# Designing a nanobody against UPF0127 protein PYRAB11210

The target is UPF0127 protein PYRAB11210 from Pyrococcus abyssi.

Target sequence: MGVIINESKSVKWEGKVEIADNFIKRAFGFMLRNPGHALIFILPFETRFNATIHGFFMLKSIDVIFLDSEKTVVDVTTLRPWRIYVPKKAAKYVIEGPVGLRKVLKVEVGDKVEWIT

Starting nanobody, numbered sequentially along the chain: QVQLVESGGGLVQPGGSLRLSCAASGFTGFFSTALVIGWFRQAPGQGLEAVAAILVVRDLLYYADSVKGRFTISRDNSKNTLYLQMNSLRAEDTAVYYCAAVGFRSKAPVGVRLYWGQGTLVTVSS

Predicted starting complex, target first:
């Protein structure tokens, strides 16, 4: 169990929070899985091109929040199955979760986000 | 370093055919060990959309509804190359086509990344 917190707006999302801590988890994401929890990717550097996300074989849409190295929101999207999305700005962290996550967290570009696993 | 390079694009009339190729360099086993391989396209002013893909371990194929029956994805592991055969082309198929893969940089099962190329332009003009 864990929590994702939008510190800028004092709101939170409660649920299972998983860190994608190996290459296979990062590659597969929510492929062939229901997105019932949050999955957080930590990239080695702030990057735009390598922060690109894919919807290969995804079962359902997901909400995606892109954060820079200071955990400030730089982009937010909803990724549909079979789409690729290149974030508008470089990201260090990527949060993927069920559709509704971005609404609960009220995320906007510029907000500060933290999490507890 | 693994690089994906697309080729075979060009100008074609409606109803025509093209075969796109995507050569992988830097690791000769790239497409044989990839997890997912496929083609995406981007029409002017549009986002990237998947055209065709293979989930390699399951040999599970995907085609967008707009291309089913017209396009065929295939690969030749001996040439480390992915193909897209495009038949019965329509004006709405005009786009830059990108080869993309989730795969490894070497035979070692580390370094899984999303790789994609610089694209090849297909123009279908009536």
């Amino acid at each position: 169990m864990g929590v994702i917190i939008n510190e800028s707006k004092s709101v939170k999302w409660e649920g299972k929070v998983e860190i994608a801590d190996n290459f296979i988890k990062r590659a597969f994401g929510f492929m062939l899985r229901n997105p019932g929890h949050a999955l957080i990717f930590i990239l080695p550097f702030e990057t735009r091109f390598n922060a690109t996300i894919h919807g290969f074989f995804m079962l359902k849409s997901i909400d995606v929040i892109f954060l820079d190295s200071e955990k400030t929101v730089v982009d937010v999207t909803t990724l549909r199955p079979w789409r690729i999305y290149v974030p508008k700005k470089a990201a260090k962290y990527v949060i993927e979760g069920p559709v509704g996550l971005r609404k609960v967290l009220k995320v906007e570009v510029g907000d500060k986000v933290e999490w507890i696993t | 370093q693994v690089q994906l390079v697309e080729s075979g694009g060009g100008l074609v009339q409606p109803g025509g055919s093209l075969r796109l190729s995507c050569a992988a360099s830097g690791f000769t086993g790239f497409f044989s060990t990839a997890l997912v391989i496929g083609w995406f396209r981007q029409a002017p002013g549009q986002g990237l959309e998947a055209v065709a893909a293979i989930l390699v371990v399951r040999d599970l194929l995907y085609y967008a509804d707009s291309v089913k029956g017209r396009f065929t994805i295939s690969r030749d592991n001996s040439k480390n190359t992915l193909y897209l055969q495009m038949n019965s082309l329509r004006a709405e198929d005009t786009a830059v086509y990108y080869c993309a893969a989730v795969g490894f940089r070497s035979k070692a099962p580390v370094g899984v990344r999303l790789y994609w190329g610089q694209g090849t332009l297909v123009t279908v003009s009536s």

All structures and binding outcomes described here are computed predictions, and none comes from an experiment.

## Round 1

What does F104R do in the binder's CDR3 loop, where the starting design is too uncertainly placed to give F104 a partner?

The substitution is predicted to be slightly helpful, and the design becomes the template, the best so far and the base for further changes. R104 rests against target F23. Arginine can lie along an aromatic ring while keeping its charge in water, which may explain the small benefit.

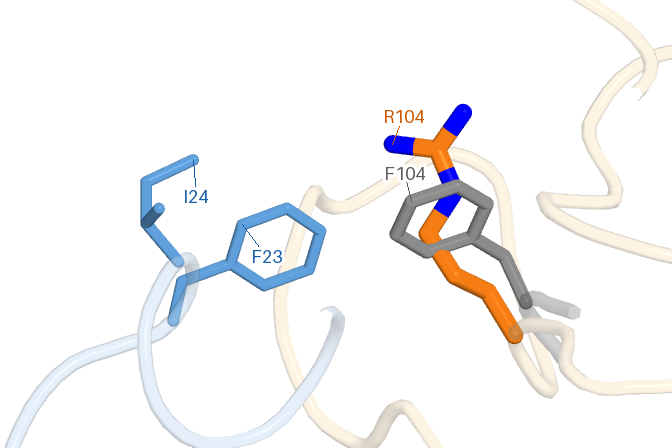
F104R beside target F23 and I24, with the old side chain in gray, the new one in orange and target residues in blue. These views use one predicted model apiece and draw its polar contacts as dashes; the discussion ignores those that don't recur across predictions.

## Round 2

How does L61I/V112P/L114I fare? In the binder, L61 of CDR2 has no consistent partner, while in CDR3 V112 touches target F23 and A27, and L114 touches target T52 and H54.

Expected affinity is about the same, so the template stays. The variant cannot be placed reliably on the target, which leaves no contacts to explain the result.

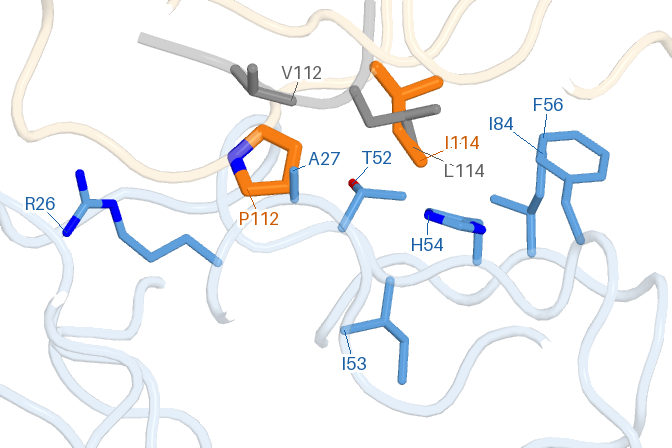
L114I and V112P, with target residues including R26, A27, T52, H54 and I84.

## Round 3

What follows from G38V in CDR1, where the binder's glycine only grazes target F56?

The result is a predicted gain, and V38 joins the template. Valine sits against the F56 ring, probably filling space that glycine leaves empty. Nearby, binder A53 moves from target F56 to W82, while binder A100 and P109 lose touch with target F56 and F23, respectively.

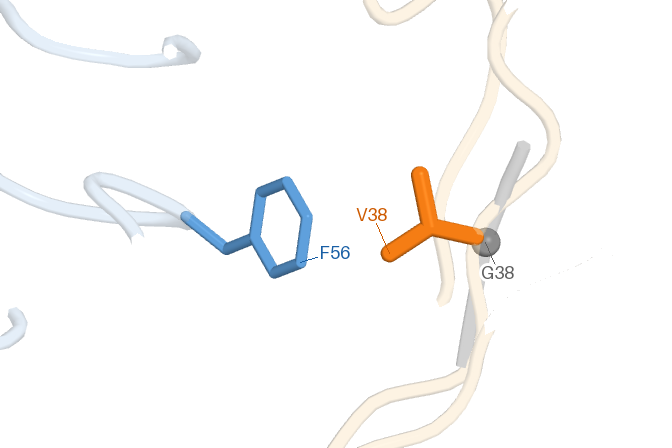
G38V next to target F56.

## Round 4

What happens with V38G/R104E/G111L? Binder V38 lies against target F56, and in CDR3 R104 leans on target F23, which G111 only brushes.

This combination is expected to reduce affinity and is dropped. No dependable binding geometry emerges. Undoing the valine of round 3 is a plausible cause, but its effect cannot be separated from the charge reversal at 104 or the added bulk at 111.

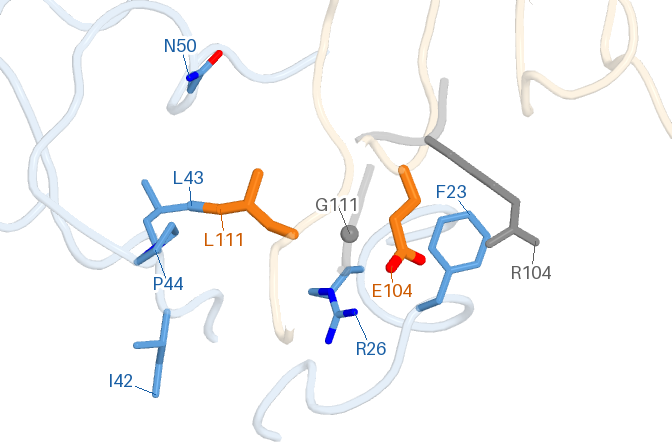
G111L and R104E, with target residues including F23, R26, P44 and N50.

## Round 5

What is the effect of L35A/V110G/V112P? Binder L35, in CDR1, meets target A27, F28 and M31. In CDR3, V110 has no regular contact and V112 meets target F23 and A27.

Together they are predicted to be harmless but bring no advance, so the template is kept. The shorter A35 only skims target A27 and F28. The backbone of G110 hydrogen bonds to target R26, and P112 reaches target R26, A27 and F41. New contacts in CDR3 may offset the thinner ones in CDR1.

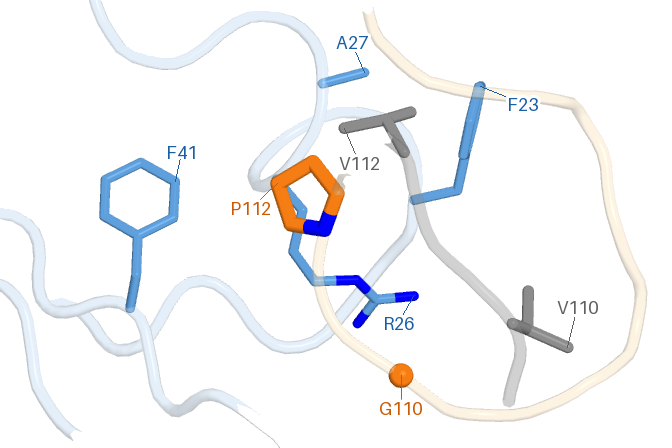
V112P and V110G with target F23, R26, A27 and F41.

## Round 6

What does Y62F do in CDR2, where the binder's tyrosine lies against target F57 and W82?

Predicted affinity hardly moves, and Y62 remains. Phenylalanine touches the same two aromatic residues, suggesting that the ring makes the interaction and the hydroxyl adds little.

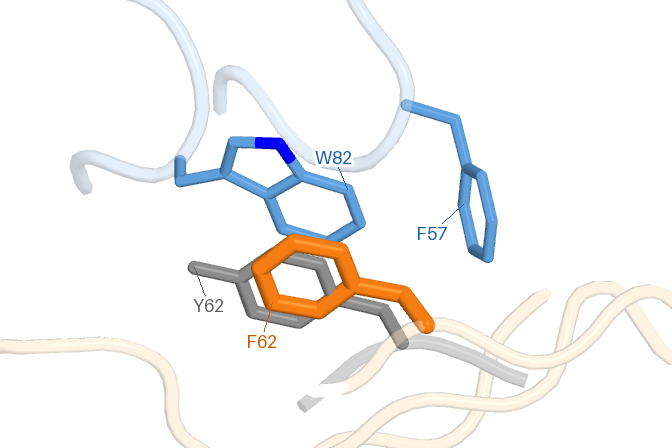
Y62F beside target F57 and W82.

## Round 7

How does the binder respond to L114S, which replaces a CDR3 leucine in contact with target T52?

Neither a gain nor a loss is predicted, and the template stands. Serine finds no lasting partner and the binder shifts. Its framework residue F40 leaves target I84 and its V112 leaves target F23 and A27, while its R105 reaches target F23 and its K107 reaches target F41 and I53. The new contacts may compensate for those given up.

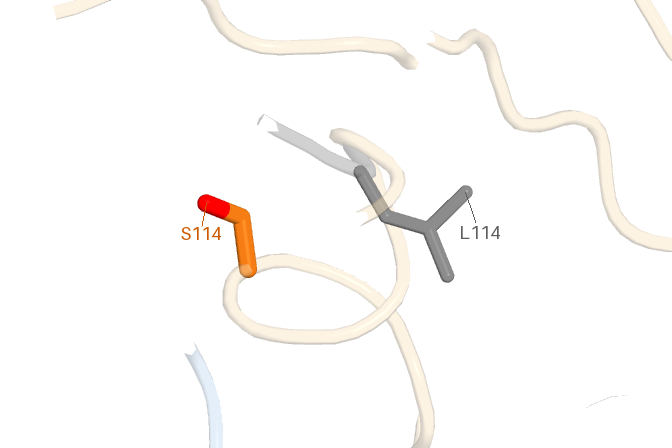
L114S, with the old binder laid onto the new pose and no target residue near enough to draw.

## Round 8

What comes of A108Y/G111L/L114I, all in CDR3? Binder A108 has no stable contact, G111 grazes target F23, and L114 rests on target T52.

The set is expected to enhance affinity and is carried forward. The binder repositions, with Y108 against target P44, L111 against target P44 and N50, and I114 against target T52 and I84. Binder L55 and V57 also reach target F28, although binder V112 parts from target F23 and A27. Larger side chains at 108 and 111 and different branching at 114 probably cover more nonpolar surface, but this round cannot divide the credit.

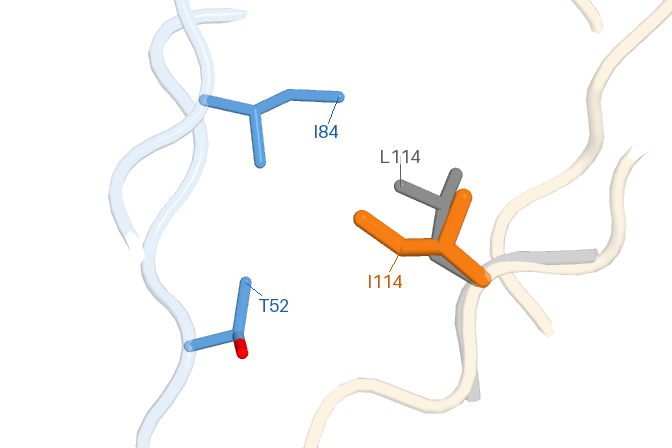
L114I with target T52 and I84, the old binder laid onto the new pose.

## Round 9

What does V110I/L111S do to neighboring CDR3 residues? Binder V110 lightly touches target R26 and L43, and L111 sits on target P44 and N50.

The pair leaves expected affinity roughly level and is not adopted. S111 makes no persistent contact, whereas I110 settles against target R26, F41, L43 and P44. Isoleucine may take over some of the leucine's job, keeping a hydrophobic side chain on this target loop.

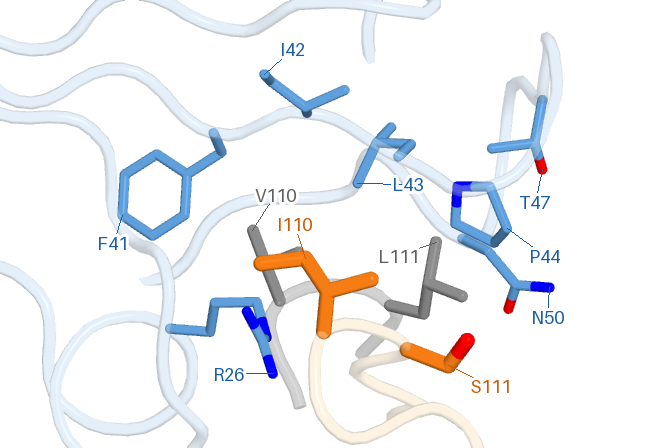
V110I and L111S, with target residues including R26, F41, L43, P44 and N50.

## Round 10

What happens when I114L alone restores the binder's original leucine, replacing an isoleucine that touches target T52 and I84?

A predicted loss follows, so I114 stays. Leucine keeps target I84 but misses T52, and binder F40 comes away from target F56 and I84. The two side chains are isomers, so shape is the likely cause. Since serine could replace leucine at no predicted cost in round 7, on an earlier template, isoleucine's particular fit seems to matter more than hydrophobicity alone.

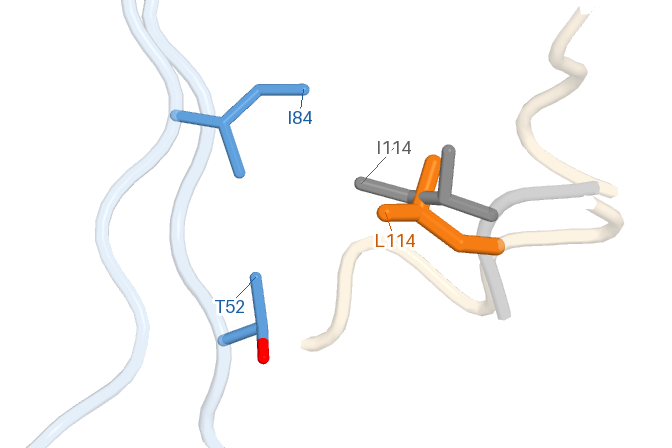
I114L with target T52 and I84.

## Round 11

How does V102L/G103A fare in CDR3, where binder V102 contacts target H54 and F56, and G103 has no regular partner?

The pair is predicted to be helpful, and both substitutions enter the template. L102 touches the same two target residues, and A103 still has no partner. Elsewhere, binder L35 reaches target F23, binder R105 reaches target N50, and the backbone of binder V110 hydrogen bonds to target R26. Leucine may fill its site more fully, or alanine may restrain the loop, but neither is tested alone.

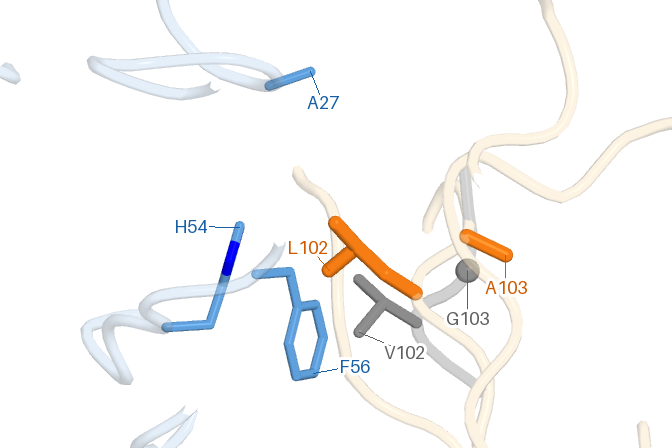
V102L and G103A with target A27, H54 and F56.

## Round 12

What is the effect of R105D/V112P/R113Y in CDR3? Binder R105 lies against target N50, V112 against target F23 and A27, and R113 just brushes target N50.

The predicted gain is large, and this design becomes the template. D105 hydrogen bonds to target N50, as does the backbone of P112, which also nestles against target F23, R26 and A27. Y113 only skims target F49 and N50.

Proline restricts the backbone and may hold the loop in a shape suited to these hydrogen bonds. Yet V112P also appears in rounds 2 and 5 without a predicted gain, so the credit belongs to the combination in this setting.

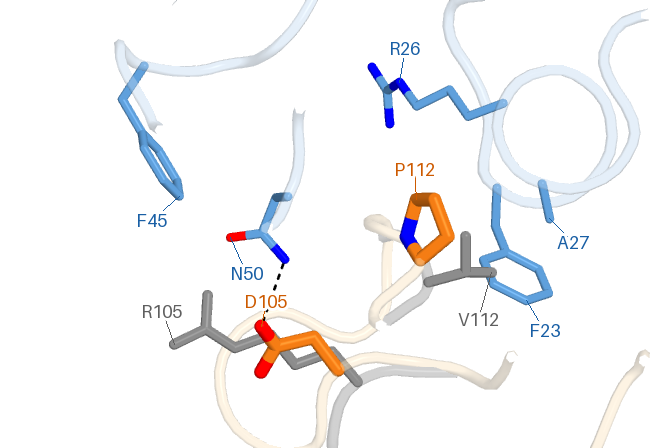
V112P and R105D with target F23, R26, A27, F45 and N50.

## Round 13

What does L111E do at a CDR3 position where the binder's leucine touches target R26, P44, F45 and N50?

It is predicted to be harmful, and L111 is retained. Glutamate forms a salt bridge with target R26 and still touches P44, but gives up F45 and N50. The hydrogen bonds from binder D105 and P112 to target N50, and from binder V110 to target R26, also disappear. The new charge pair apparently cannot repay the disturbance to the surrounding loop.

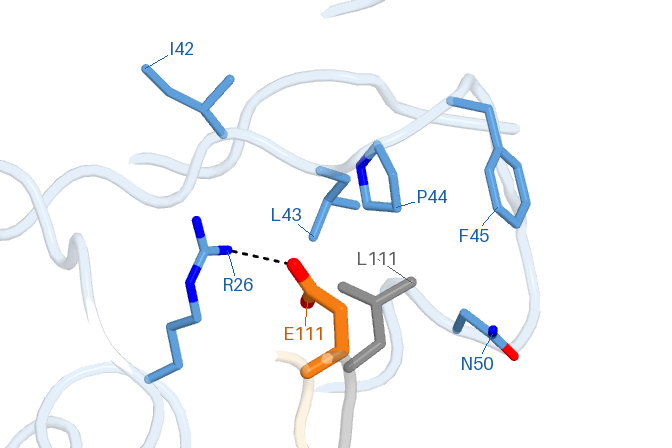
L111E, with target residues including R26, P44, F45 and N50.

## Round 14

What follows from L60M in CDR2, where the binder's leucine meets target L32 and F57?

The swap is predicted to be harmless, with no clear benefit, and the template keeps L60. Methionine contacts the same pair, so this patch seems to accept either nonpolar side chain of about this size.

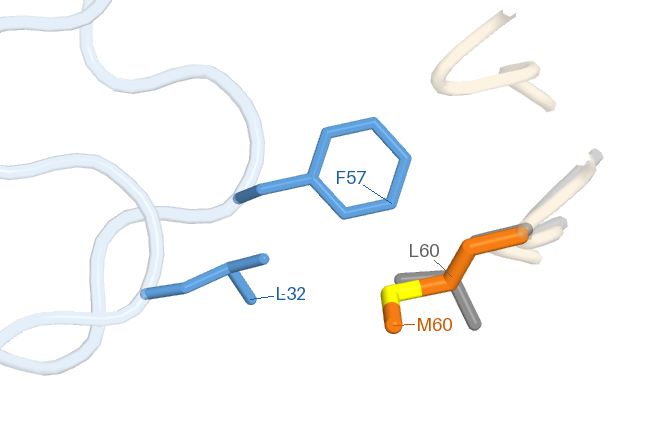
L60M beside target L32 and F57.

## Round 15

How does V38G/L61I/P112S fare across the three CDRs? Binder V38 rests on target F56 and L61 grazes target F57. Binder P112 touches target F23, R26 and A27, with its backbone bonded to target N50.

Little change in affinity is expected, and the template is unchanged. G38 and I61 have no consistent partners, while S112 keeps target F23 and the backbone hydrogen bond. The contacts do not explain why removing V38 is tolerated here. Perhaps the remodelled CDR3 makes the binder less dependent on it.

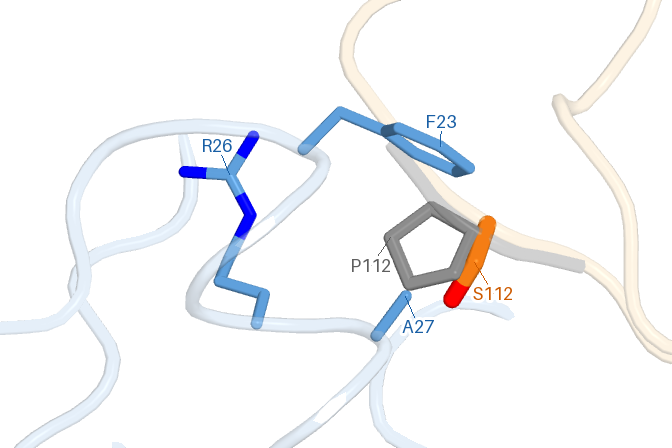
P112S with target F23, R26 and A27.

## Round 16

What does P112D do alone, replacing the CDR3 proline that lies on target F23, R26 and A27 and hydrogen bonds to target N50?

It is expected to reduce affinity, so proline stays. Aspartate keeps the backbone bond and target A27, but loses F23 and R26. The changes elsewhere match those of round 15, where serine holds on to target F23. Losing that ring contact, or placing a charge against a partly nonpolar surface, may make the difference, though round 15 includes other substitutions.

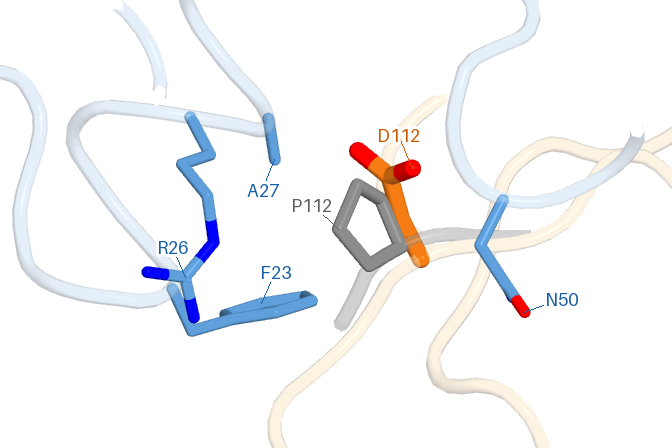
P112D with target F23, R26, A27 and N50.

## Which design comes out best?

The design from round 12 is the overall best, with a large predicted gain over the start and a confidently modelled interface. It carries G38V/V102L/G103A/F104R/R105D/A108Y/G111L/V112P/R113Y/L114I.

Final sequence: QVQLVESGGGLVQPGGSLRLSCAASGFTGFFSTALVIVWFRQAPGQGLEAVAAILVVRDLLYYADSVKGRFTISRDNSKNTLYLQMNSLRAEDTAVYYCAALARDSKYPVLPYIYWGQGTLVTVSS

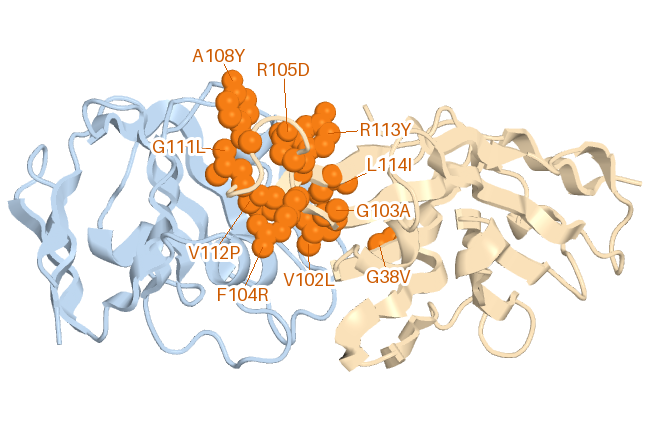
The whole final complex, with the target in pale blue, the binder in pale orange and side chains that differ from the start as orange spheres.

## What does this target want from a binder?

The predictions favor nonpolar cover for target F56, F57, W82 and I84. Binder V36, V38, F40, L102 and I114 gather around target F56, while binder A53, L55, L60 and Y62 meet target F57, with A53 and Y62 also on target W82. Isoleucine is preferred to leucine at binder position 114, beside target I84. Valine is favored over glycine at 38 early on, though it seems dispensable later. Position 62 accepts tyrosine or phenylalanine, and 60 accepts leucine or methionine.

Around target F23, R26, P44, F45 and N50, the predictions favor a CDR3 that combines close fit with hydrogen bonds. Binder R104, Y108, L111 and P112 supply the fit, while D105 and the backbone at 110 and 112 supply the bonds. Most of these features arrive in groups, so their individual worth is uncertain.

The predictions argue against glutamate at binder position 111 and aspartate at 112, despite the positive charge of target R26 nearby. They favor uncharged side chains there that preserve the loop's fit and its hydrogen bonds.